The target is the SPOR domain of RlpA, an endolytic peptidoglycan transglycosylase from Vibrio cholerae serotype O1. Its sequence is: KNNALEYVIQVVSSQHIERVRTLAQNLGQNLSAPSFVESTNNTHRLFLGPFTDDDLTQTLLEQVKSAGYDSAFIKT

The site spans two helical stretches, a strand and nearby loops. The binder is an antibody Fv that starts as: VH: EVQLVQSGAEVKKPGSSVKVSCKASGYTFTFFNIHWVRQAPGQGLEWIGEITTFNGDTKYNQKFKDRATLTVDKSTSTAYMELSSLRSEDTAVYYCARSDEKDLGAYFSVWGQGTLVTVSS VL: DIQMTQSPSSVSASVGDRVTITCKASQSISDDLAWYQQKPGKSPKLLIYKASKLHSGVPSRFSDSGSGTDFTLTISSLQPEDFATYFCQQDYSYPLTFGGGTKVEIK

The predicted pose of the binder on its target:
């Protein structure tokens, strides 16, 4: 591709930083996907990615939702 | 259907140990933690601890840290709680529980049926 | 540890009555509070989480108000199936702790 479009999946936002970090390890391992956490004040957001493949990202989003994280969504 | 099914009632002597099982079904076991809570007869609820099912990490109520051991067997989707050095005041119904929490709160929406452990001298 | 103090310990009420149950935390727990209903011989059932959110399938006659340290569960019009014991629980800090319970009985 001429353009490096990057997608991330925002899985959950929580005030429980240790639980966010634990979930990041879990999903990263179980889905074979990179994960990272961004924090603003007392809010901690879990992301999977970055990805460049739109179809892969949609597939992972559906897996994340089926695992019980129904509010997950893709960001660019 | 999401279910947690526990092992049957037990009668134990003081000083012995008990191991209660909690078999999960209807969901991906490693995606949710398991908590253990007990209730003495006619009393309230007391949190024992939590196990992170995907890696086995535990958090314990300090009251139980020296006597309680939480484990999991991922291959059978089963969590275990072992309580050692039993005393009569350990007589209680023991529950396993799981949350569906979207913001990662520990709010228990799924409970096992409970396991009565009676400690009698 | 955060102590959760419920009051009253019991209440006698009739079908159709409005029932209120209070839960006081020994320190601020923000909105990290849940309410449970328990009938004799049964596991607790989640009613409300995050101090205000009704769990799926729970009737709208159940509600919560409050934040910080003082929380109130309200049953707006008591039904026969509501005679039970109610517990609050905080998830602000470990160890997780429950209130002592409030038994709602037939008058």
């Amino acid at each position: 591709k001429n353009n490096a479009l990057e997608y991330v999946i925002q899985v959950v936002s929580s005030q429980h930083i240790e639980r966010v970090r634990t979930l990041a390890q879990n999903l990263g391992q179980n889905l074979s996907a990179p994960s990272f956490v961004e924090s603003t004040n007392n809010t901690h957001r879990l992301f999977l990615g970055p990805f460049t493949d739109d179809d892969l990202t949609q597939t992972l989003l559906e897996q994340v939702k089926s695992a019980g994280y129904d509010s997950a969504f893709i960001k660019t | 259907e999401v279910q947690l099914v526990q092992s049957g009632a037990e009668v134990k002597k003081p000083g012995s140990s008990v191991k209660v099982s909690c078999k999960a079904s209807g969901y991906t076991f490693t995606f949710f933690n398991i908590h253990w809570v007990r209730q003495a007869p006619g009393q309230g609820l007391e949190w024992i601890g939590e196990i992170t099912t995907f890696n086995g990490d535990t958090k314990y109520n300090q009251k139980f840290k020296d006597r309680a051991t939480l484990t999991v067997d991922k291959s059978t989707s089963t969590a275990y709680m072992e309580l050692s050095s039993l005393r009569s005041e350990d007589t209680a119904v023991y529950y396993c529980a799981r949350s569906d929490e979207k913001d990662l709160g520990a709010y228990f929406s799924v409970w096992g049926q409970g396991t009565l452990v009676t400690v009698s001298s | 540890d955060i102590q959760m103090t419920q009051s009253p310990s019991s209440v006698s009420a009739s079908v159709g009555d409005r029932v209120t149950i209070t839960c006081k935390a020994s320190q601020s727990i923000s909105d990290d509070l849940a309410w449970y209903q328990q009938k004799p011989g049964k596991s607790p059932k989640l009613l409300i989480y995050k101090a205000s959110k009704l769990h799926s399938g729970v009737p709208s006659r159940f509600s919560d108000s409050g934040s910080g340290t003082d929380f109130t569960l309200t049953i707006s019009s008591l039904q026969p199936e509501d005679f039970a014991t109610y517990f609050c629980q905080q998830d602000y800090s470990y160890p997780l702790t429950f209130g002592g319970g409030t038994k709602v009985e037939i008058k």

Numbering runs sequentially along each chain, not by an antibody scheme. Binder residues are marked heavy or light. Every structure and outcome here comes from predicting complexes and comparing their interfaces, not from measurement. Each variant is made from, and judged against, the best design so far, called the incumbent.

Variant 1 makes heavy K102H and L104Q in CDR-H3. The lysine grazes target V12, while the leucine rests against target V12, S14, R19, V20 and L23 and hydrogen-bonds to R19 through its backbone. Would these edits hurt the binder's grip?

Result: Yes, predicted binding is far weaker, with no reliable placement on the target. The incumbent stays. Polar glutamine may suit this largely nonpolar patch poorly, though the histidine could also contribute.

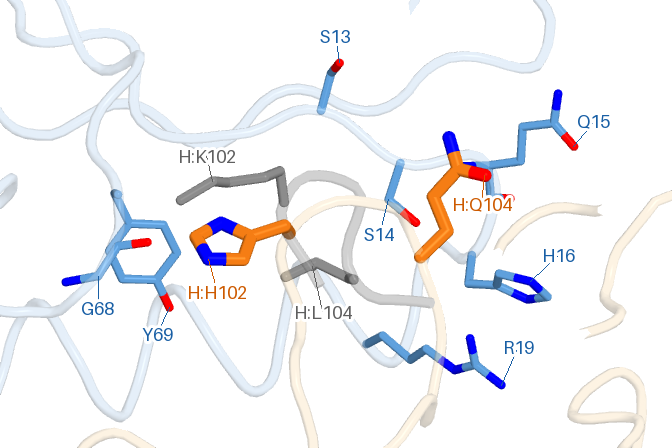
Heavy L104Q and K102H near target S14, H16, R19 and Y69, with old side chains gray, new ones orange and target residues blue. The close-ups each come from a single predicted structure, whose polar contacts are dashed; the text goes by what most predictions agree on, which may be fewer bonds.

Variant 2 makes heavy F31W and L104I. The phenylalanine, in CDR-H1, lies against target N26, L27, N30 and A67, and the leucine covers the patch around target V20. Does the pair strengthen or weaken the complex?

Result: Neither, by prediction, so the incumbent stays. Tryptophan contacts target L27, L31, V64, A67 and Y69. Isoleucine keeps most of the patch but loses target L23 and the bond to R19. Both positions seem to accept other hydrophobic shapes.

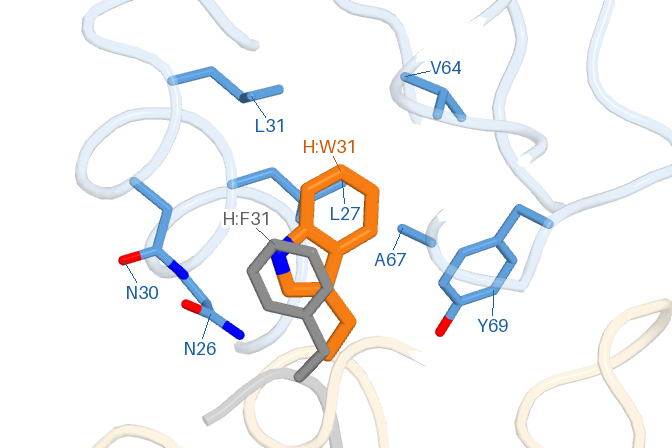
Heavy F31W among target L27, L31, V64, A67 and Y69.

Variant 3 makes heavy F54Y and K102R. The phenylalanine, in CDR-H2, leans on target Q25 and N26, and the lysine skims target V12. Do the edits improve binding, or are they a liability?

Result: They are a large predicted liability and are dropped. No dependable complex emerges, so contacts cannot explain why such conservative edits cost so much.

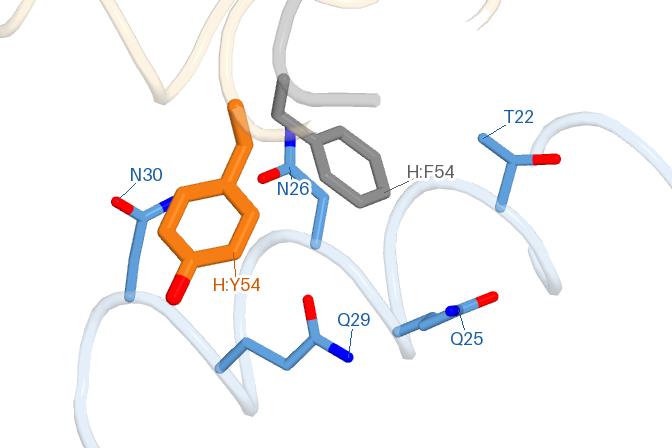
Heavy F54Y beside target T22, Q25, N26, Q29 and N30.

Variant 4 combines heavy K102R and L104Q, replacing the lysine near target V12 and the leucine on the patch around target V20. How does binding change?

Result: Predicted binding erodes sharply, leaving no settled arrangement, and the incumbent stands. Both glutamine variants fare badly, which suggests a need for nonpolar contact, but neither isolates that edit.

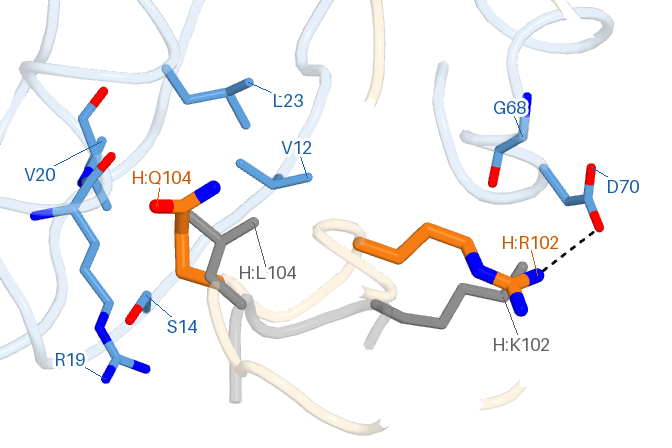
Heavy L104Q and K102R near target V12, S14, R19, V20 and L23.

Variant 5 makes heavy N33D and K102D. The CDR-H1 asparagine has no lasting target contact, and the lysine only brushes target V12. Would these edits hurt the grip?

Result: No, binding is expected to hold steady, and the incumbent remains. Heavy D33 stays unengaged, while heavy D102 grazes target V12 and S13. A positive charge at heavy 102 appears dispensable.

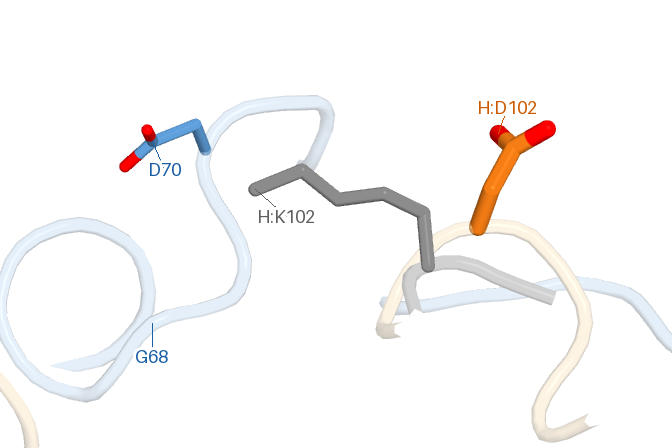
Heavy K102D with target G68 and D70.

Variant 6 makes light D32S and Y94W. The CDR-L1 aspartate just reaches target H16, and the CDR-L3 tyrosine hydrogen-bonds to target R19. Does this strengthen or weaken the complex?

Result: It weakens the modelled complex and is not kept. Serine makes no steady contact, and tryptophan lies against target R19 without the hydrogen bond. Extra bulk beside that arginine, or loss of the aspartate's charge, may be responsible.

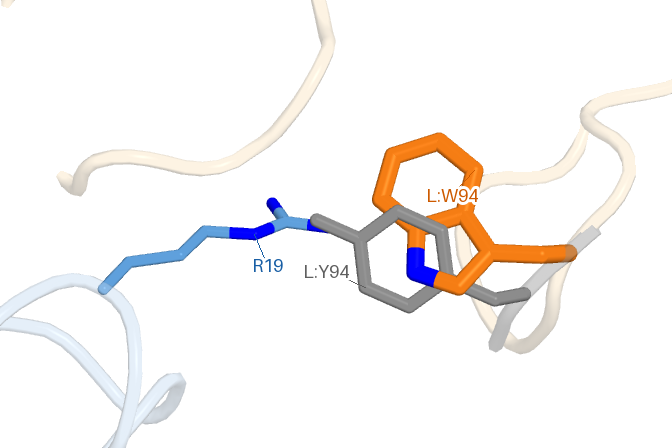
Light Y94W beside target R19.

Variant 7 makes heavy G105S and A106W in CDR-H3. Both original residues brush target R19, and the glycine also brushes target H16. Do the edits improve binding, or are they a liability?

Result: They are a severe liability in the prediction, which finds no reliable fit. The incumbent stays. Larger side chains may crowd this part of the loop or alter its shape.

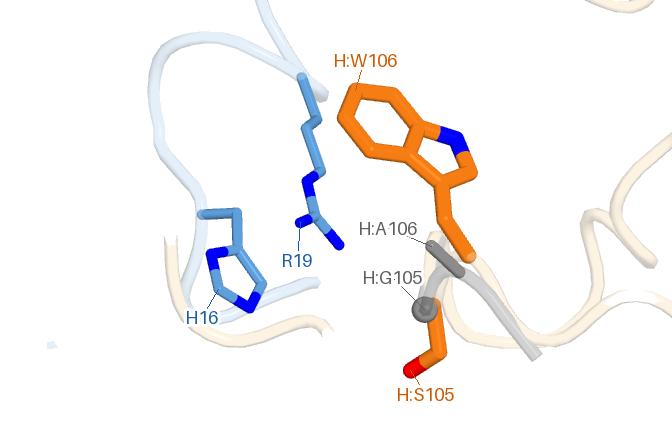
Heavy G105S and A106W near target H16 and R19.

Variant 8 makes heavy F31L and D103N. The phenylalanine touches target N26, L27, N30 and A67, and the CDR-H3 aspartate's backbone hydrogen-bonds to target S14. Briefly, what happens to binding?

Result: Predicted binding stays about as it is, and the edits are not adopted. Leucine covers much the same surface, while asparagine keeps the bond to target S14, plausibly because a backbone bond needs no particular side chain.

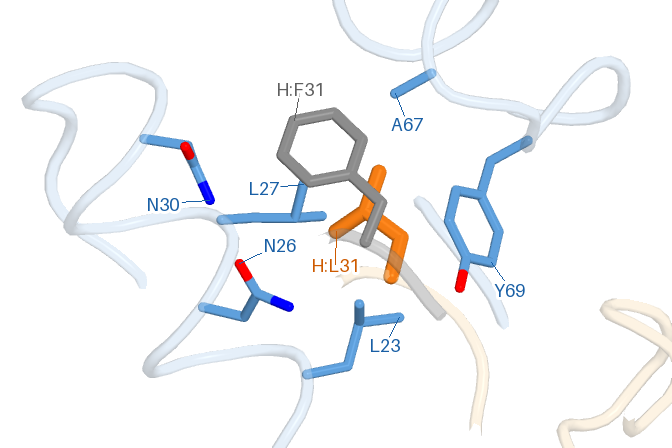
Heavy F31L among target N26, L27, A67 and Y69.

Variant 9 makes heavy F31Y and A106S. The phenylalanine sits against target L27 and A67, and the alanine grazes target R19. Would these edits hurt the grip?

Result: Yes, computed binding falls steeply, with no trustworthy complex, and the incumbent stays. Each edit adds a hydroxyl, which can be costly to bury without a partner, so either could be the cause.

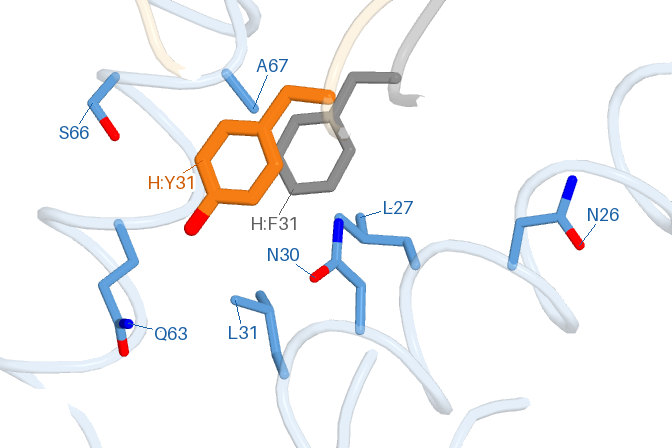
Heavy F31Y near target L27, N30, L31 and A67.

Variant 10 makes heavy L104P and S109G in CDR-H3. The leucine covers target V12, S14, R19, V20 and L23, while the serine has no regular contact. Does the pair strengthen or weaken the complex?

Result: It strengthens the predicted complex and becomes the incumbent. Proline retains target V12, S14, R19 and V20. Heavy K102 gains a backbone-to-backbone hydrogen bond with target S13, while heavy D103 loses its backbone bond to target S14. Proline may stiffen the loop while preserving nonpolar contact, though the glycine may also help.

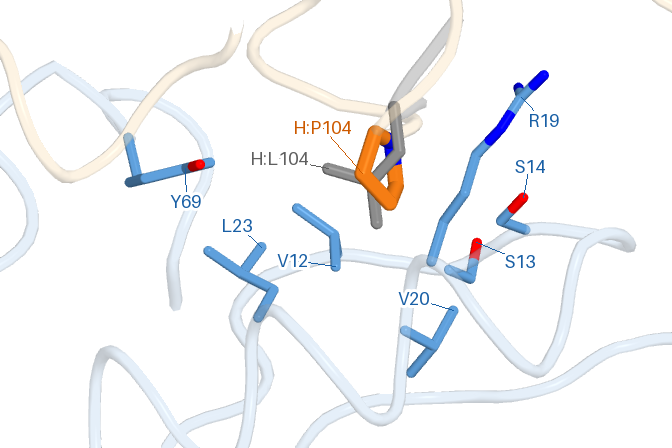
Heavy L104P against target V12, S13, S14, R19 and V20.

Variant 11 makes light K50S and Y94V. The CDR-L2 lysine skims target Q15, and the tyrosine hydrogen-bonds to target R19. Do the edits improve binding, or are they a liability?

Result: They improve predicted binding and are carried forward. Neither new side chain makes much contact, but heavy E50 gains a salt bridge to target R19 and light D91 a hydrogen bond to target H16. Light D32 loses its bond to target Q15. Valine, unlike the earlier tryptophan, may leave the arginine room to reach the glutamate.

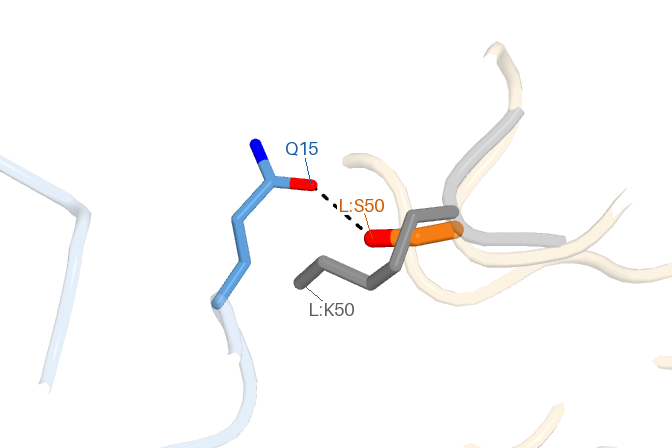
Light K50S near target Q15, with the old binder laid onto the new pose.

Variant 12 makes heavy H35E and E50A. The CDR-H1 histidine grazes target R19, with which the CDR-H2 glutamate forms its salt bridge. In short, how does binding change?

Result: Modelled binding erodes greatly, the placement becomes uncertain, and the incumbent stands. Losing the bridge is a likely cause, and an acid at heavy 35 apparently cannot substitute.

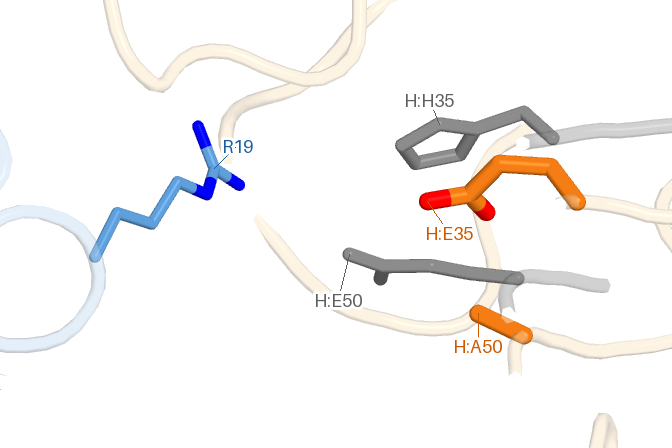
Heavy E50A and H35E with target R19.

Variant 13 makes the reversions heavy P104L and light S50K. In the incumbent, the proline touches target V12, S14, R19, V20 and L23, and the serine brushes target Q15. Would these edits hurt the grip?

Result: Yes, predicted binding weakens, so proline and serine stay. Leucine covers the same patch and lysine hydrogen-bonds to target Q15, but the bridge from heavy E50 to target R19 disappears. Light V94 alone therefore seems insufficient to maintain it.

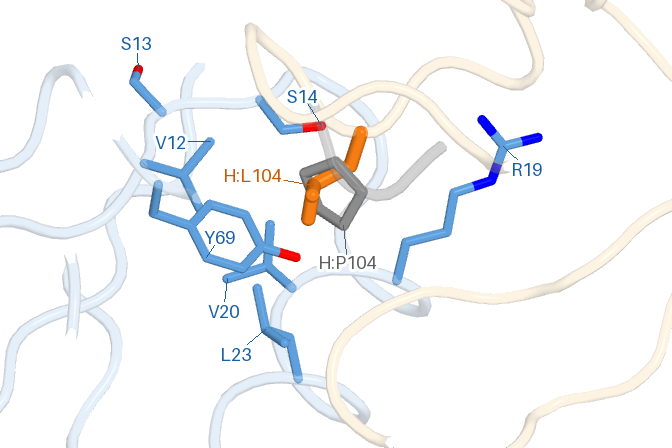
Heavy P104L against target V12, S14, R19, V20 and L23.

Variant 14 makes heavy T30Y in CDR-H1 and heavy N55Y in CDR-H2. Neither original residue holds a steady target contact in the incumbent. Does the pair strengthen or weaken the complex?

Result: It strengthens the modelled complex and becomes the incumbent. Heavy Y30 lies against target N30 and bonds through its backbone to target N26. Heavy Y55 covers target T22 and N26. The rings probably extend the interface along the helix, though their separate shares are unknown.

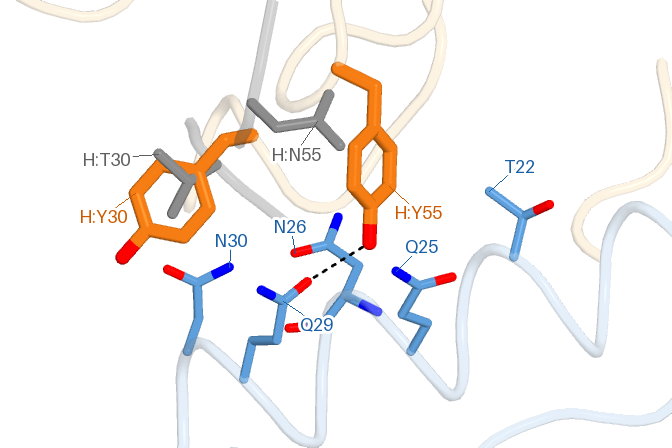
Heavy N55Y and T30Y beside target T22, N26 and N30.

Variant 15 makes heavy T28G and E50H. The CDR-H1 threonine touches target A67 and shares a backbone hydrogen bond with it, while the glutamate pairs with target R19. Do the edits improve binding, or are they a liability?

Result: They are a major predicted liability, giving no convincing complex, and are discarded. Removing the acid again looks costly, though glycine might also loosen CDR-H1.

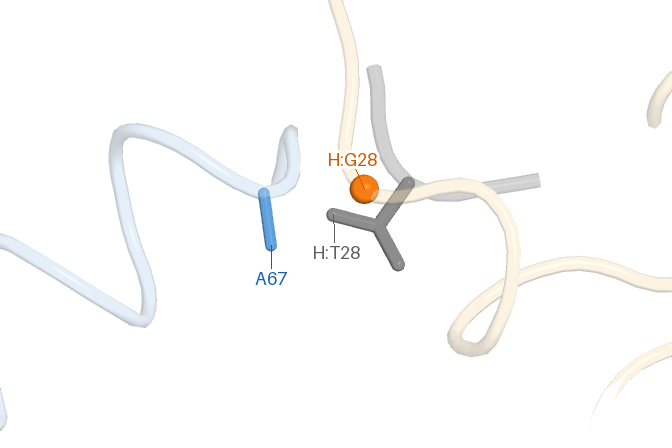
Heavy T28G beside target A67.

Variant 16 makes heavy E101S and K102F in CDR-H3. The glutamate hydrogen-bonds to target D70 and S71, and the lysine touches target S71 and pairs backbones with target S13. Briefly, how does binding change?

Result: Computed binding erodes badly, with no reliable placement, and the incumbent remains. Serine may be too short to keep the glutamate's bonds, or phenylalanine may fit poorly.

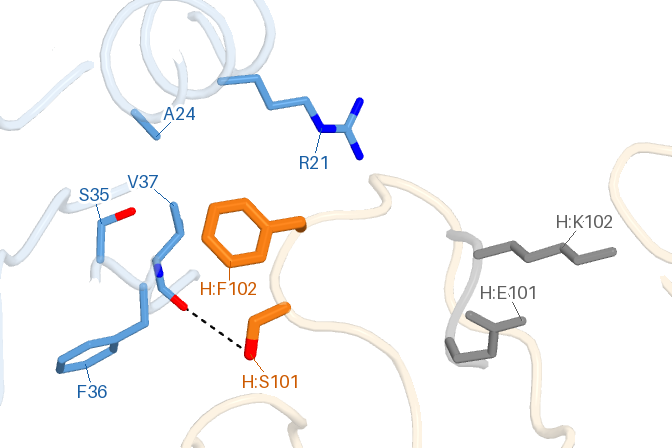
Heavy K102F and E101S with target R21, A24, S35, F36 and V37, the old binder laid onto the new pose.

Variant 17 makes heavy Y27V in CDR-H1 and light S30W in CDR-L1. The tyrosine lightly touches target S66, A67 and G68, and the serine grazes target Q15. Would these edits hurt the grip?

Result: Yes, predicted binding is much weaker, with no settled complex, and the incumbent stays. Such faint contacts do not explain the loss. The tyrosine may support its loop, or tryptophan may crowd the interface edge.

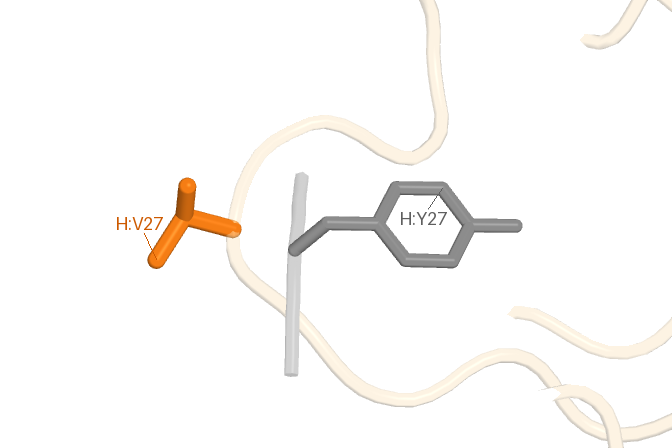
Heavy Y27V, with the old binder laid onto the new pose and no target residue close enough to draw.

Variant 18 makes heavy E101G and K102F. The glutamate bonds to the backbone of target D70 and S71, and the lysine meets target S13 and S71. Does the pair strengthen or weaken the complex?

Result: It greatly weakens the predicted complex, leaves the placement unresolved, and is dropped. As in variant 16, losing the glutamate cannot be separated from adding phenylalanine.

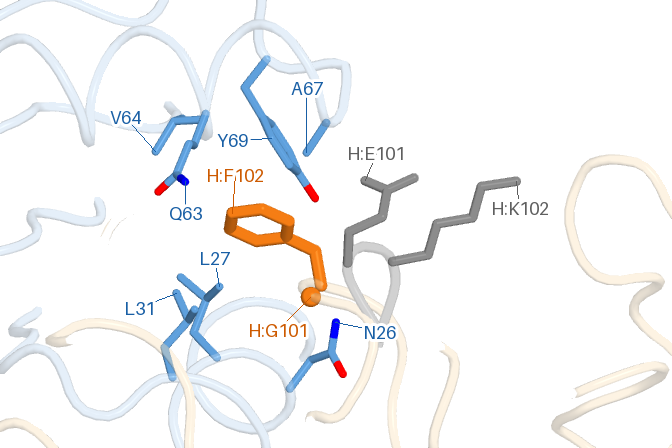
Heavy K102F and E101G with target L27, L31, V64, A67 and Y69, the old binder laid onto the new pose.

The best design is variant 14, predicted to bind far better than the start. It carries heavy T30Y, N55Y, L104P and S109G with light K50S and Y94V: VH: EVQLVQSGAEVKKPGSSVKVSCKASGYTFYFFNIHWVRQAPGQGLEWIGEITTFYGDTKYNQKFKDRATLTVDKSTSTAYMELSSLRSEDTAVYYCARSDEKDPGAYFGVWGQGTLVTVSS VL: DIQMTQSPSSVSASVGDRVTITCKASQSISDDLAWYQQKPGKSPKLLIYSASKLHSGVPSRFSDSGSGTDFTLTISSLQPEDFATYFCQQDYSVPLTFGGGTKVEIK

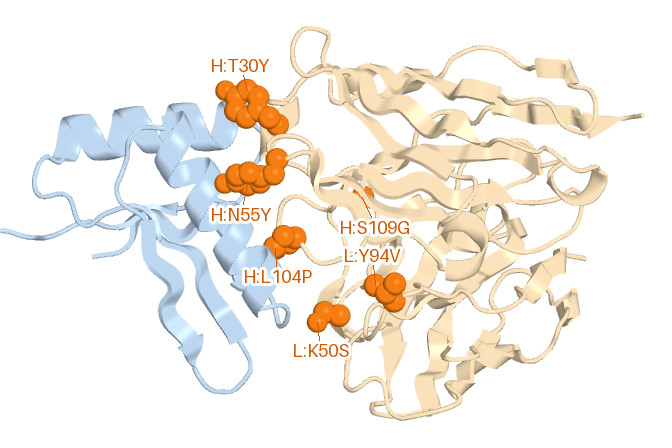
The whole final complex, with the target pale blue, the binder pale orange and side chains that differ from the start as orange spheres.

Because the edits come in pairs, preferences at single positions are inferences. The predictions favor two nonpolar anchors. Heavy 31 sits against target L27, L31, A67 and Y69, where phenylalanine, tryptophan and leucine all appear acceptable. Heavy 104 covers target V12 and V20, with proline favored in the company of heavy G109. Tyrosines at heavy 30 and 55 join heavy F54 along the target helix from T22 to N30.

Among polar contacts, the predictions favor glutamate at heavy 50 facing target R19, together with small side chains at light 50 and 94. They also favor keeping heavy E101 at target D70 and S71, the hydrogen bonds from heavy 102 and 103 to target S13 and S14, and light D91 at target H16.

They disfavor variants that remove either glutamate, put glutamine at heavy 104 or tyrosine at heavy 31, enlarge heavy 105 and 106, or place arginine or a ring at heavy 102. Tryptophan at light 30 or 94 and the loss of heavy Y27 also accompany weaker predicted binding.